# Side-chain replacements in a nanobody against RGS3

The target was regulator of G-protein signalling 3 (RGS3), isoform 1.

Target sequence: SMRYRQITIPRGKDGFGFTICCDSPVRVQAVDSGGPAERAGLQQLDTVLQLNERPVEHWKCVELAHEIRSCPSEIILLVWRMVPQVKPGPD

Starting nanobody, numbered sequentially along the chain: QVQLQESGGGLVQPGGSLRLSCAASGFTISDFAPGWFRQAPGKEREFVAASSSNGGSTNYADSVKGRFTISTDNAKNTVYLQMNSLNSGDTAVYYCAAALSFSMRINGEEYYNYWGQGTQVTVSS

Co-folded model of the target and the binder:
């Protein structure tokens, strides 16, 4: 099932530590091992719905990236996450 | 139509230099973090170099550090790889790539959304 998560990511020396892909809405493609995004709880395949309390689900990916890069110290993401279902089965 | 097109590969003698170009079309390269990868025959594709979207930070594989330089020309929408002091270990197909990243530690293929078709570099001994 899908769950909302609010994730606050501080900017580290090497940035926020994640990469997005240009899905609609934008989705997290990769998260740096040991980086700020990972420590804050961001996960691959999270769908980005808000940036700093602004709805961004209809934004183009480069617009979102530009806004993220402009944030000097931290970002707050609202993401929608698929939680793997444990399939009821023979075991 | 989004495309990355490499050029500038060829045959070069050991110790020589070569500059690869990667022209982006259908998007603005300065919105992305560019990178270069290479694949030698019978080997997995490996990281070579990456740059931040604004060119302010760079990262290189240990095997090329000090010899290769990644750069961009935003007016030409083009990424470059300057390769100096080439040796036979640099023989490979070189790929340009681009990622929409907020990290400088993008040294794996999984970070990159867009890829070129590759250009061959051969260092003959």
């Amino acid at each position: 099932s899908m769950r909302y998560r609010q994730i606050t990511i501080p900017r580290g020396k090497d940035g926020f530590g994640f990469t997005i892909c240009c899905d609609s809405p934008v989705r997290v493609q990769a998260v740096d091992s040991g980086g700020p995004a990972e420590r804050a709880g961001l996960q691959q395949l999270d769908t980005v719905l808000q940036l700093n309390e602004r709805p961004v689900e209809h934004w183009k990916c480069v617009e979102l990236a530009h806004e993220i890069r402009s944030c000097p110290s931290e970002i707050i993401l609202l993401v929608w996450r698929m939680v793997p279902q444990v399939k009821p089965g023979p075991d | 139509q989004v495309q990355l097109q490499e050029s500038g590969g060829g045959l070069v003698q050991p110790g020589g230099s070569l500059r690869l170009s990667c022209a982006a079309s259908g998007f603005t390269i300065s919105d992305f973090a560019p990178g270069w990868f290479r694949q030698a025959p019978g080997k997995e594709r490996e990281f070579v170099a990456a740059s931040s979207s604004n060119g302010g930070s760079t990262n290189y594989a240990d095997s090329v550090k000090g010899r290769f330089t990644i750069s961009t020309d935003n007016a030409k929408n083009t990424v470059y790889l300057q390769m100096n002091s080439l040796n036979s270990g640099d023989t490979a197909v070189y790929y340009c790539a681009a990622a929409l990243s907020f990290s400088m530690r993008i040294n794996g293929e999984e970070y990159y959304n867009y890829w070129g078709q590759g250009t061959q570099v051969t260092v003959s001994s």

All structures here were modelled, so every effect on binding is a prediction, not a measurement.

## F102L

The first candidate altered the nanobody's CDR3, where F102 made backbone hydrogen bonds to target F16, G17 and F18 and packed against F16, F18, I20, A65, I68 and R69. F102L was a predicted regression from the starting design, which remained the current lead. Leucine kept the backbone bonds but lost the packing on F16 and I20, probably because it filled less of this hydrophobic pocket.

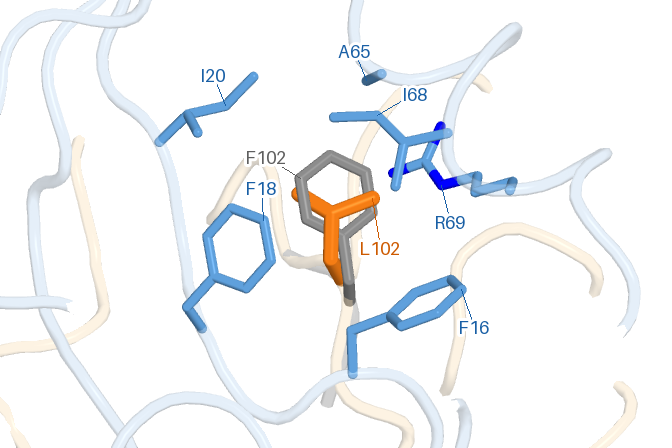
F102L, with the old side chain in gray, the new one in orange, and target F16, F18, I20, A65, I68 and R69 in blue. Only one of the repeated predictions is pictured each time, with dashes for its possible hydrogen bonds; some don't hold up in repeat predictions, and the text doesn't count them.

## S101Q

Neighbouring S101 lay against target T19 and hydrogen-bonded to it, to the F18 backbone and, through its own backbone, to R69. The predicted binding of S101Q was judged worse. Glutamine only grazed those residues, suggesting that it was too long to bond so close to the target strand.

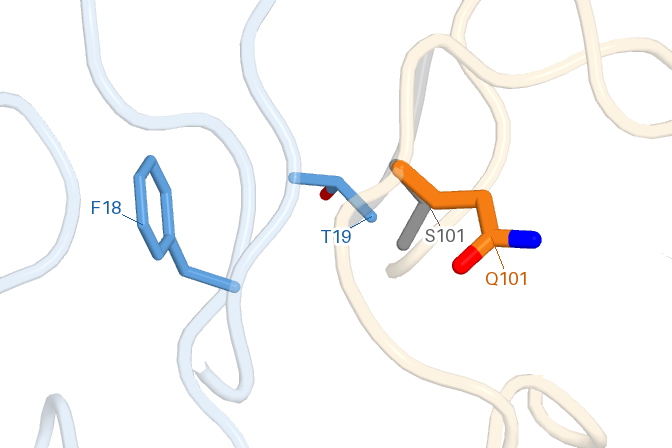
S101Q beside target F18 and T19.

## F32N/F102V

The nanobody's F32, in CDR1, lightly brushed target V62 and R69, while F102 occupied the pocket. Against the current lead, F32N/F102V was predicted to bind far more weakly. The model could not place it reliably. Losing the pocket ring was a plausible cause, but the two replacements could not be separated.

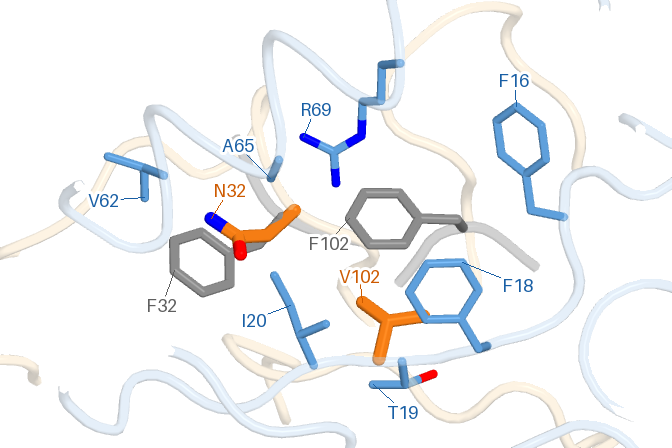
F32N/F102V laid onto the earlier design's pose, with target F16, F18, I20, V62, A65 and R69.

## S103R/M104I

In CDR3, S103 packed on target G17 and hydrogen-bonded to D32, and M104 made a backbone hydrogen bond with D14. S103R/M104I was computed to bind much more weakly than the current lead. No dependable binding geometry emerged. Arginine may have crowded the serine's site, or branched isoleucine may have strained the loop.

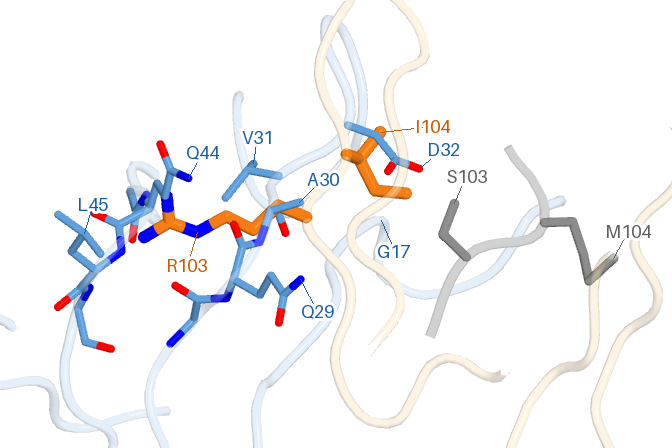
S103R/M104I laid onto the earlier design's pose, with target G17, Q29, A30, V31 and D32.

## M104K

This candidate changed only M104, whose contact with target D14 ran through the backbone. With M104K, the modelled association seemed to improve, and it became the current lead. Lysine kept the backbone bond and added packing on D14. A flexible, positive side chain plausibly suited that acidic neighbour, although no salt bridge appeared.

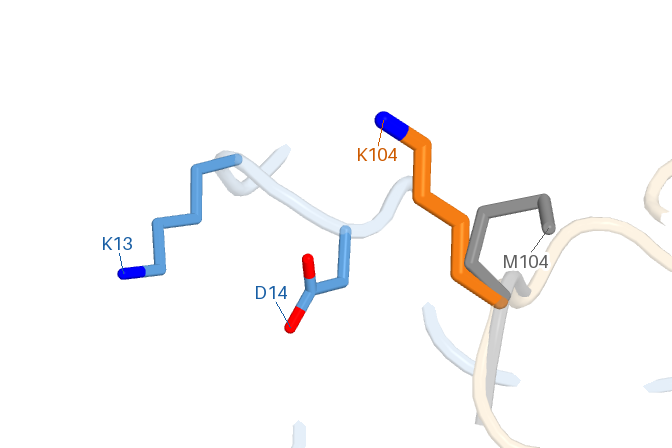
M104K beside target K13 and D14.

## L100F

L100 in CDR3 paired its backbone with target I20 and packed on I20, C61 and A65, between strand and helix. L100F was expected to come out far behind the current lead. Phenylalanine kept the backbone bond and reached C22 and V62, but lost A65. The ring was probably too bulky to sit where leucine had.

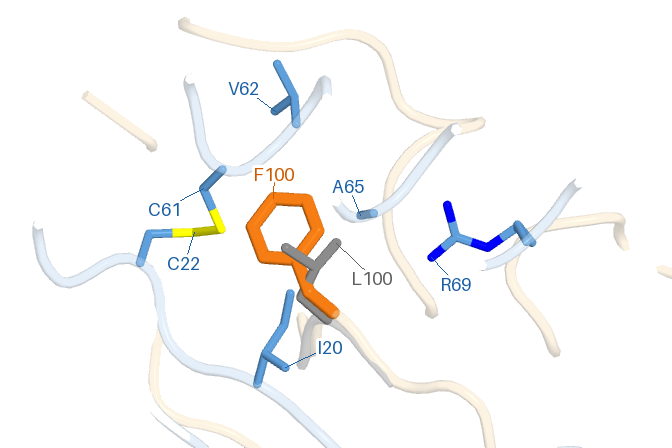
L100F among target I20, C22, C61, V62, A65 and R69.

## F102S

This candidate returned to F102, whose ring lay between target F18 and the helix carrying A65 and I68. F102S was a large predicted regression, and its position on the target was uncertain. A small polar side chain would presumably leave the pocket empty, in keeping with the milder cost of leucine.

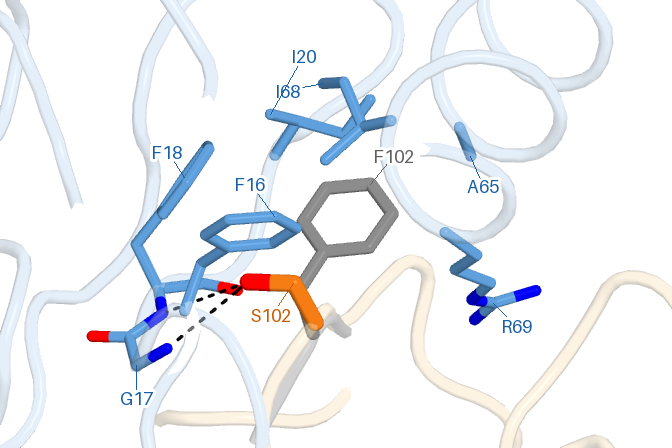
F102S with target F16, G17, F18, I20, A65, I68 and R69.

## L100G

Here the side chain of L100, which touched target I20, C61 and A65, was removed altogether. The modelled binding of L100G was judged worse. The backbone bond survived without the packing, and other contacts shifted: the nanobody's F27 and F32 settled on the target helix, while K104 and Y111 lost hydrogen bonds. The site appeared to want a medium-sized hydrophobe, with too much bulk costlier than too little.

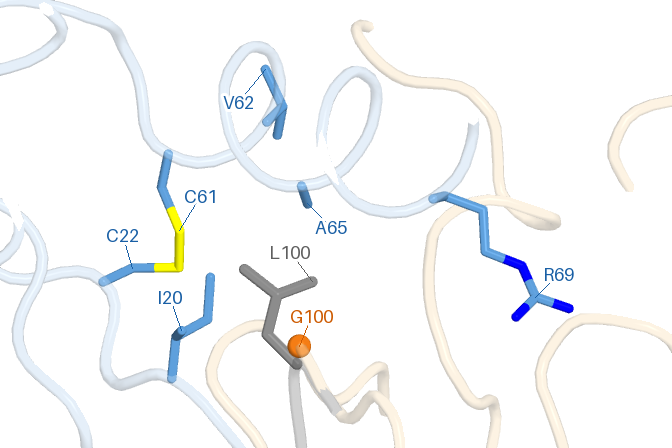
L100G among target I20, C22, C61, V62, A65 and R69.

## S53Y/E110R

S53 in CDR2 scarcely reached target R69, and E110 in CDR3 hydrogen-bonded through its backbone to Q29. S53Y/E110R was predicted to bind tighter and became the current lead, retaining M104K. Y53 packed on R69, and R110 added a hydrogen bond to the V31 backbone, although N113 lost its bond to Q29. Aromatic rings pack well against arginine, and reversing the charge at 110 may have suited nearby target D32, but neither replacement was tried alone.

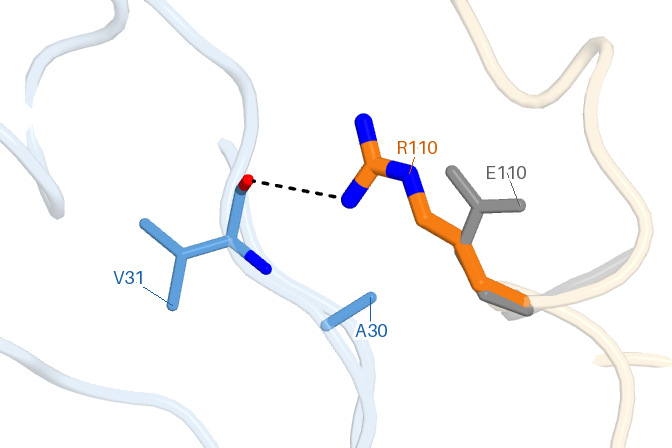
E110R beside target A30 and V31.

## Y111R/Y114S

Further along CDR3, Y111 packed on target A30 and hydrogen-bonded to D32, while Y114 rested on C22. Y111R/Y114S was computed to bind far more weakly than the current lead. R111 still touched A30 but formed no bond to D32, despite the opposite charge, and S114 had no lasting contact. Either loss could have contributed.

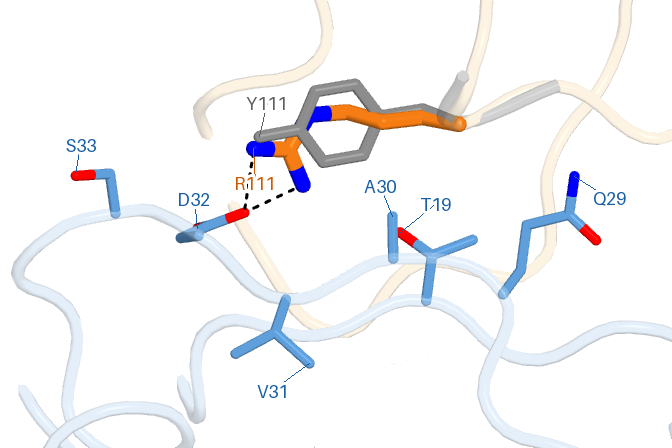
Y111R with target T19, Q29, A30, V31 and D32.

## Y111P

This candidate replaced only Y111, the partner of target A30 and D32. With Y111P, the predicted association seemed to deteriorate sharply. Proline packed on Q29 instead, and neighbouring R110 lost its backbone bond to that residue. The tyrosine's ring and hydroxyl probably mattered, though proline may also have distorted the loop.

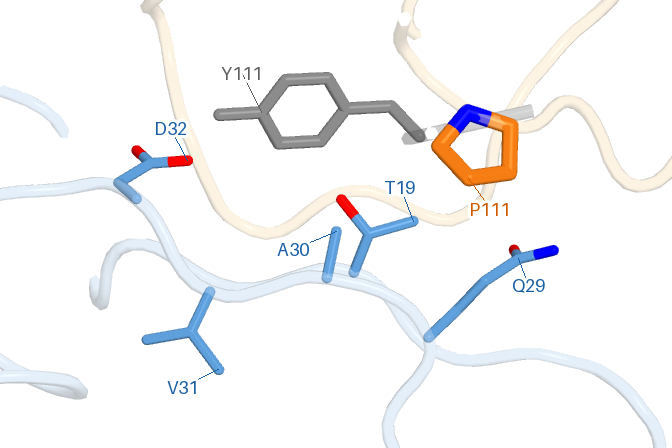
Y111P with target T19, Q29, A30, V31 and D32.

## I106K

I106 in CDR3 made only glancing contact with target T19. I106K was expected to fall far behind the current lead. Lysine found no stable partner, and the nanobody's S101 and N113 lost contacts with target R69 and C21, respectively. These changes hardly explained so large an effect; isoleucine may have supported the loop's own fold.

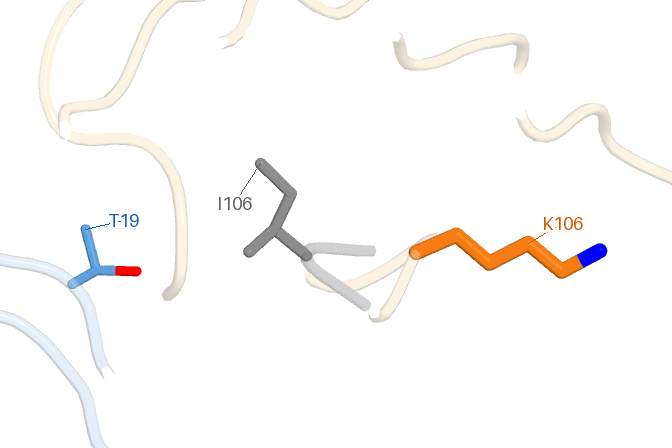
I106K near target T19.

## D31N

In CDR1, D31 packed on target V62, hydrogen-bonded to H66 and made a backbone bond to R69. D31N brought essentially no predicted change, and the current lead was kept. Asparagine lost only the H66 bond, suggesting that neither this bond nor the negative charge contributed much.

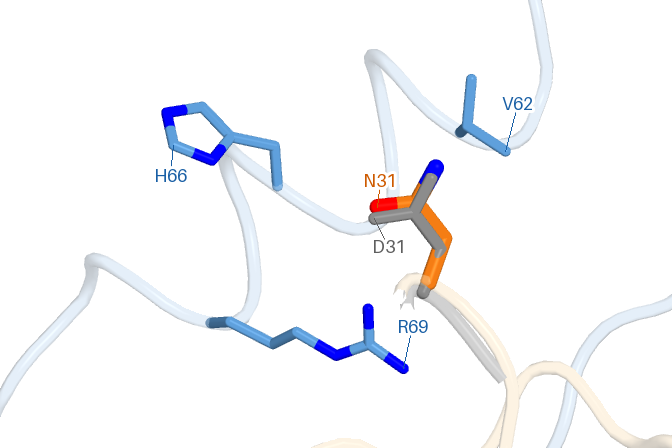
D31N with target V62, H66 and R69.

## S101V/F102I

S101 hydrogen-bonded to target T19, and F102 filled the adjacent pocket. The predicted binding of S101V/F102I was judged far worse. Valine still packed on T19 but had no hydroxyl to bond with it, while isoleucine kept the backbone pairing but lost the packing on I20 and R69. Both losses fitted the earlier single replacements, though their shares were unknown.

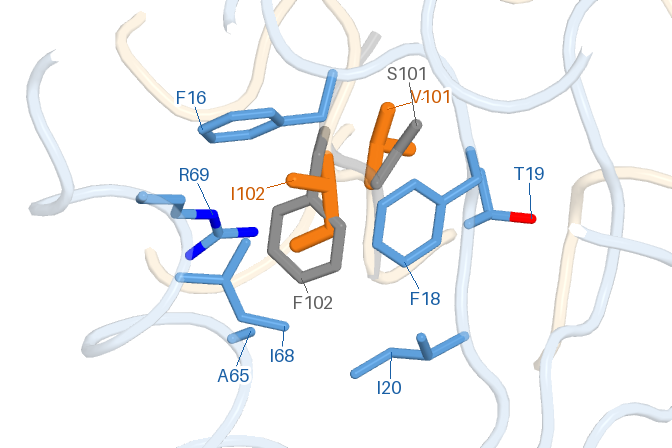
S101V/F102I with target F16, F18, T19, I20, A65, I68 and R69.

## Y53E/A99W

Y53 in CDR2 packed on target R69, and A99 in CDR3 lay at the fringe of T19. Against the current lead, Y53E/A99W was predicted to bind much more weakly. Yet E53 formed a salt bridge with R69, and W99 packed on T19. The new contacts did not explain the result; tryptophan may have crowded the loop, or an exposed salt bridge may have been a poor trade for the ring.

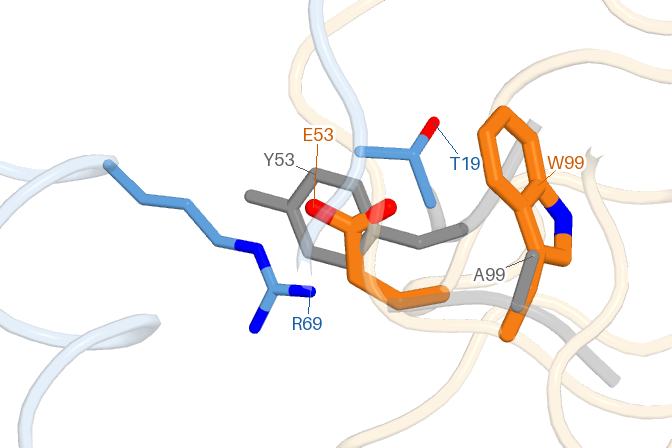
Y53E/A99W with target T19 and R69.

## Y114V

Y114, at the end of CDR3, rested on target C22. Y114V was computed to bind about as strongly as the current lead and was not carried forward. Valine lost that contact, while S101 regained a bond to the target's F18 backbone. The ring thus seemed dispensable, which pointed toward Y111R in the earlier pair without proving it.

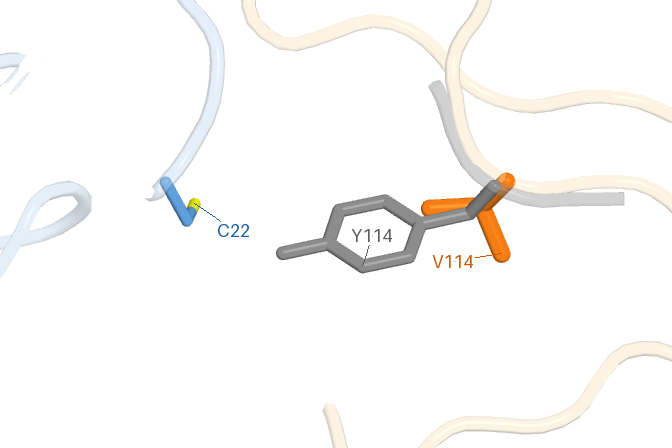
Y114V near target C22.

## N113M

N113 in CDR3 packed on target C21 and hydrogen-bonded to the I20 backbone. With N113M, the modelled association seemed to improve, and it became the current lead. Methionine gave up the hydrogen bond but packed on both C21 and C22, and S101 lost its backbone bond to target R69. A flexible, nonpolar side chain probably covered the cysteines well enough to outweigh those losses.

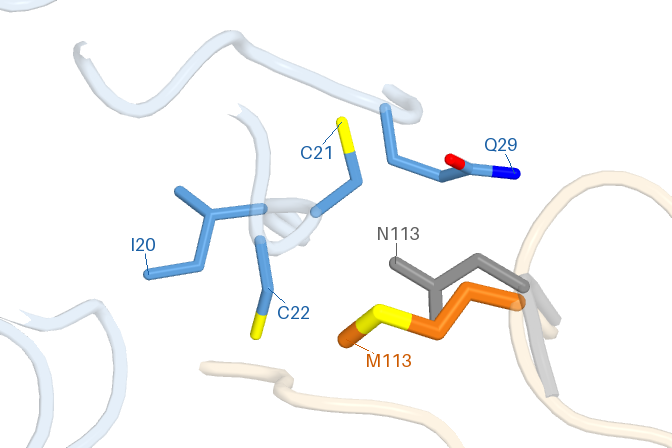
N113M with target I20, C21, C22 and Q29.

## The final design

The best design carried S53Y/M104K/E110R/N113M. It was predicted to bind far better than the starting nanobody, and its interface was modelled with confidence.

Final sequence: QVQLQESGGGLVQPGGSLRLSCAASGFTISDFAPGWFRQAPGKEREFVAASSYNGGSTNYADSVKGRFTISTDNAKNTVYLQMNSLNSGDTAVYYCAAALSFSKRINGERYYMYWGQGTQVTVSS

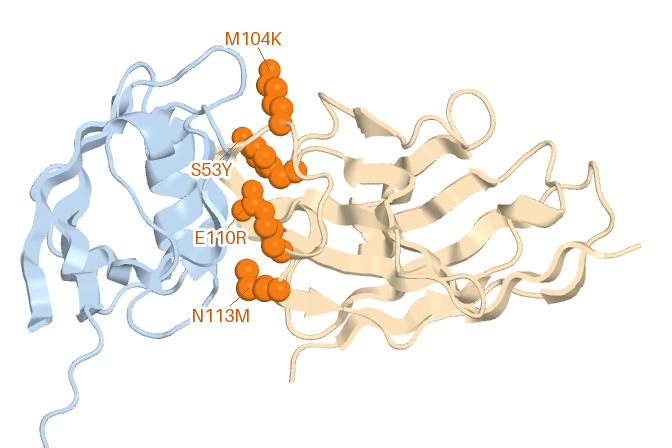
The final complex, with the target in pale blue, the nanobody in pale orange and the side chains that differ from the start as orange spheres.

## What this target wants

The predictions favored a CDR3 whose backbone paired with the target from D14 to I20. Along that stretch, they favored leucine at nanobody position 100, a small hydroxyl at 101 for target T19, and above all phenylalanine at 102 for the hydrophobic pocket. Tyrosine at 111, against target A30 and D32, and isoleucine at 106 also appeared worth keeping, as did S103, though it was never changed alone.

Predicted gains came around that core: lysine at 104 beside target D14, methionine at 113 over C21 and C22, and tyrosine at 53 together with arginine at 110. Positions 31 and 114 tolerated the single replacements tried.

The models disfavored smaller side chains at 102, a ring or glycine at 100, glutamine at 101, lysine at 106 and proline at 111. An added contact, even a salt bridge, did not by itself mean tighter predicted binding.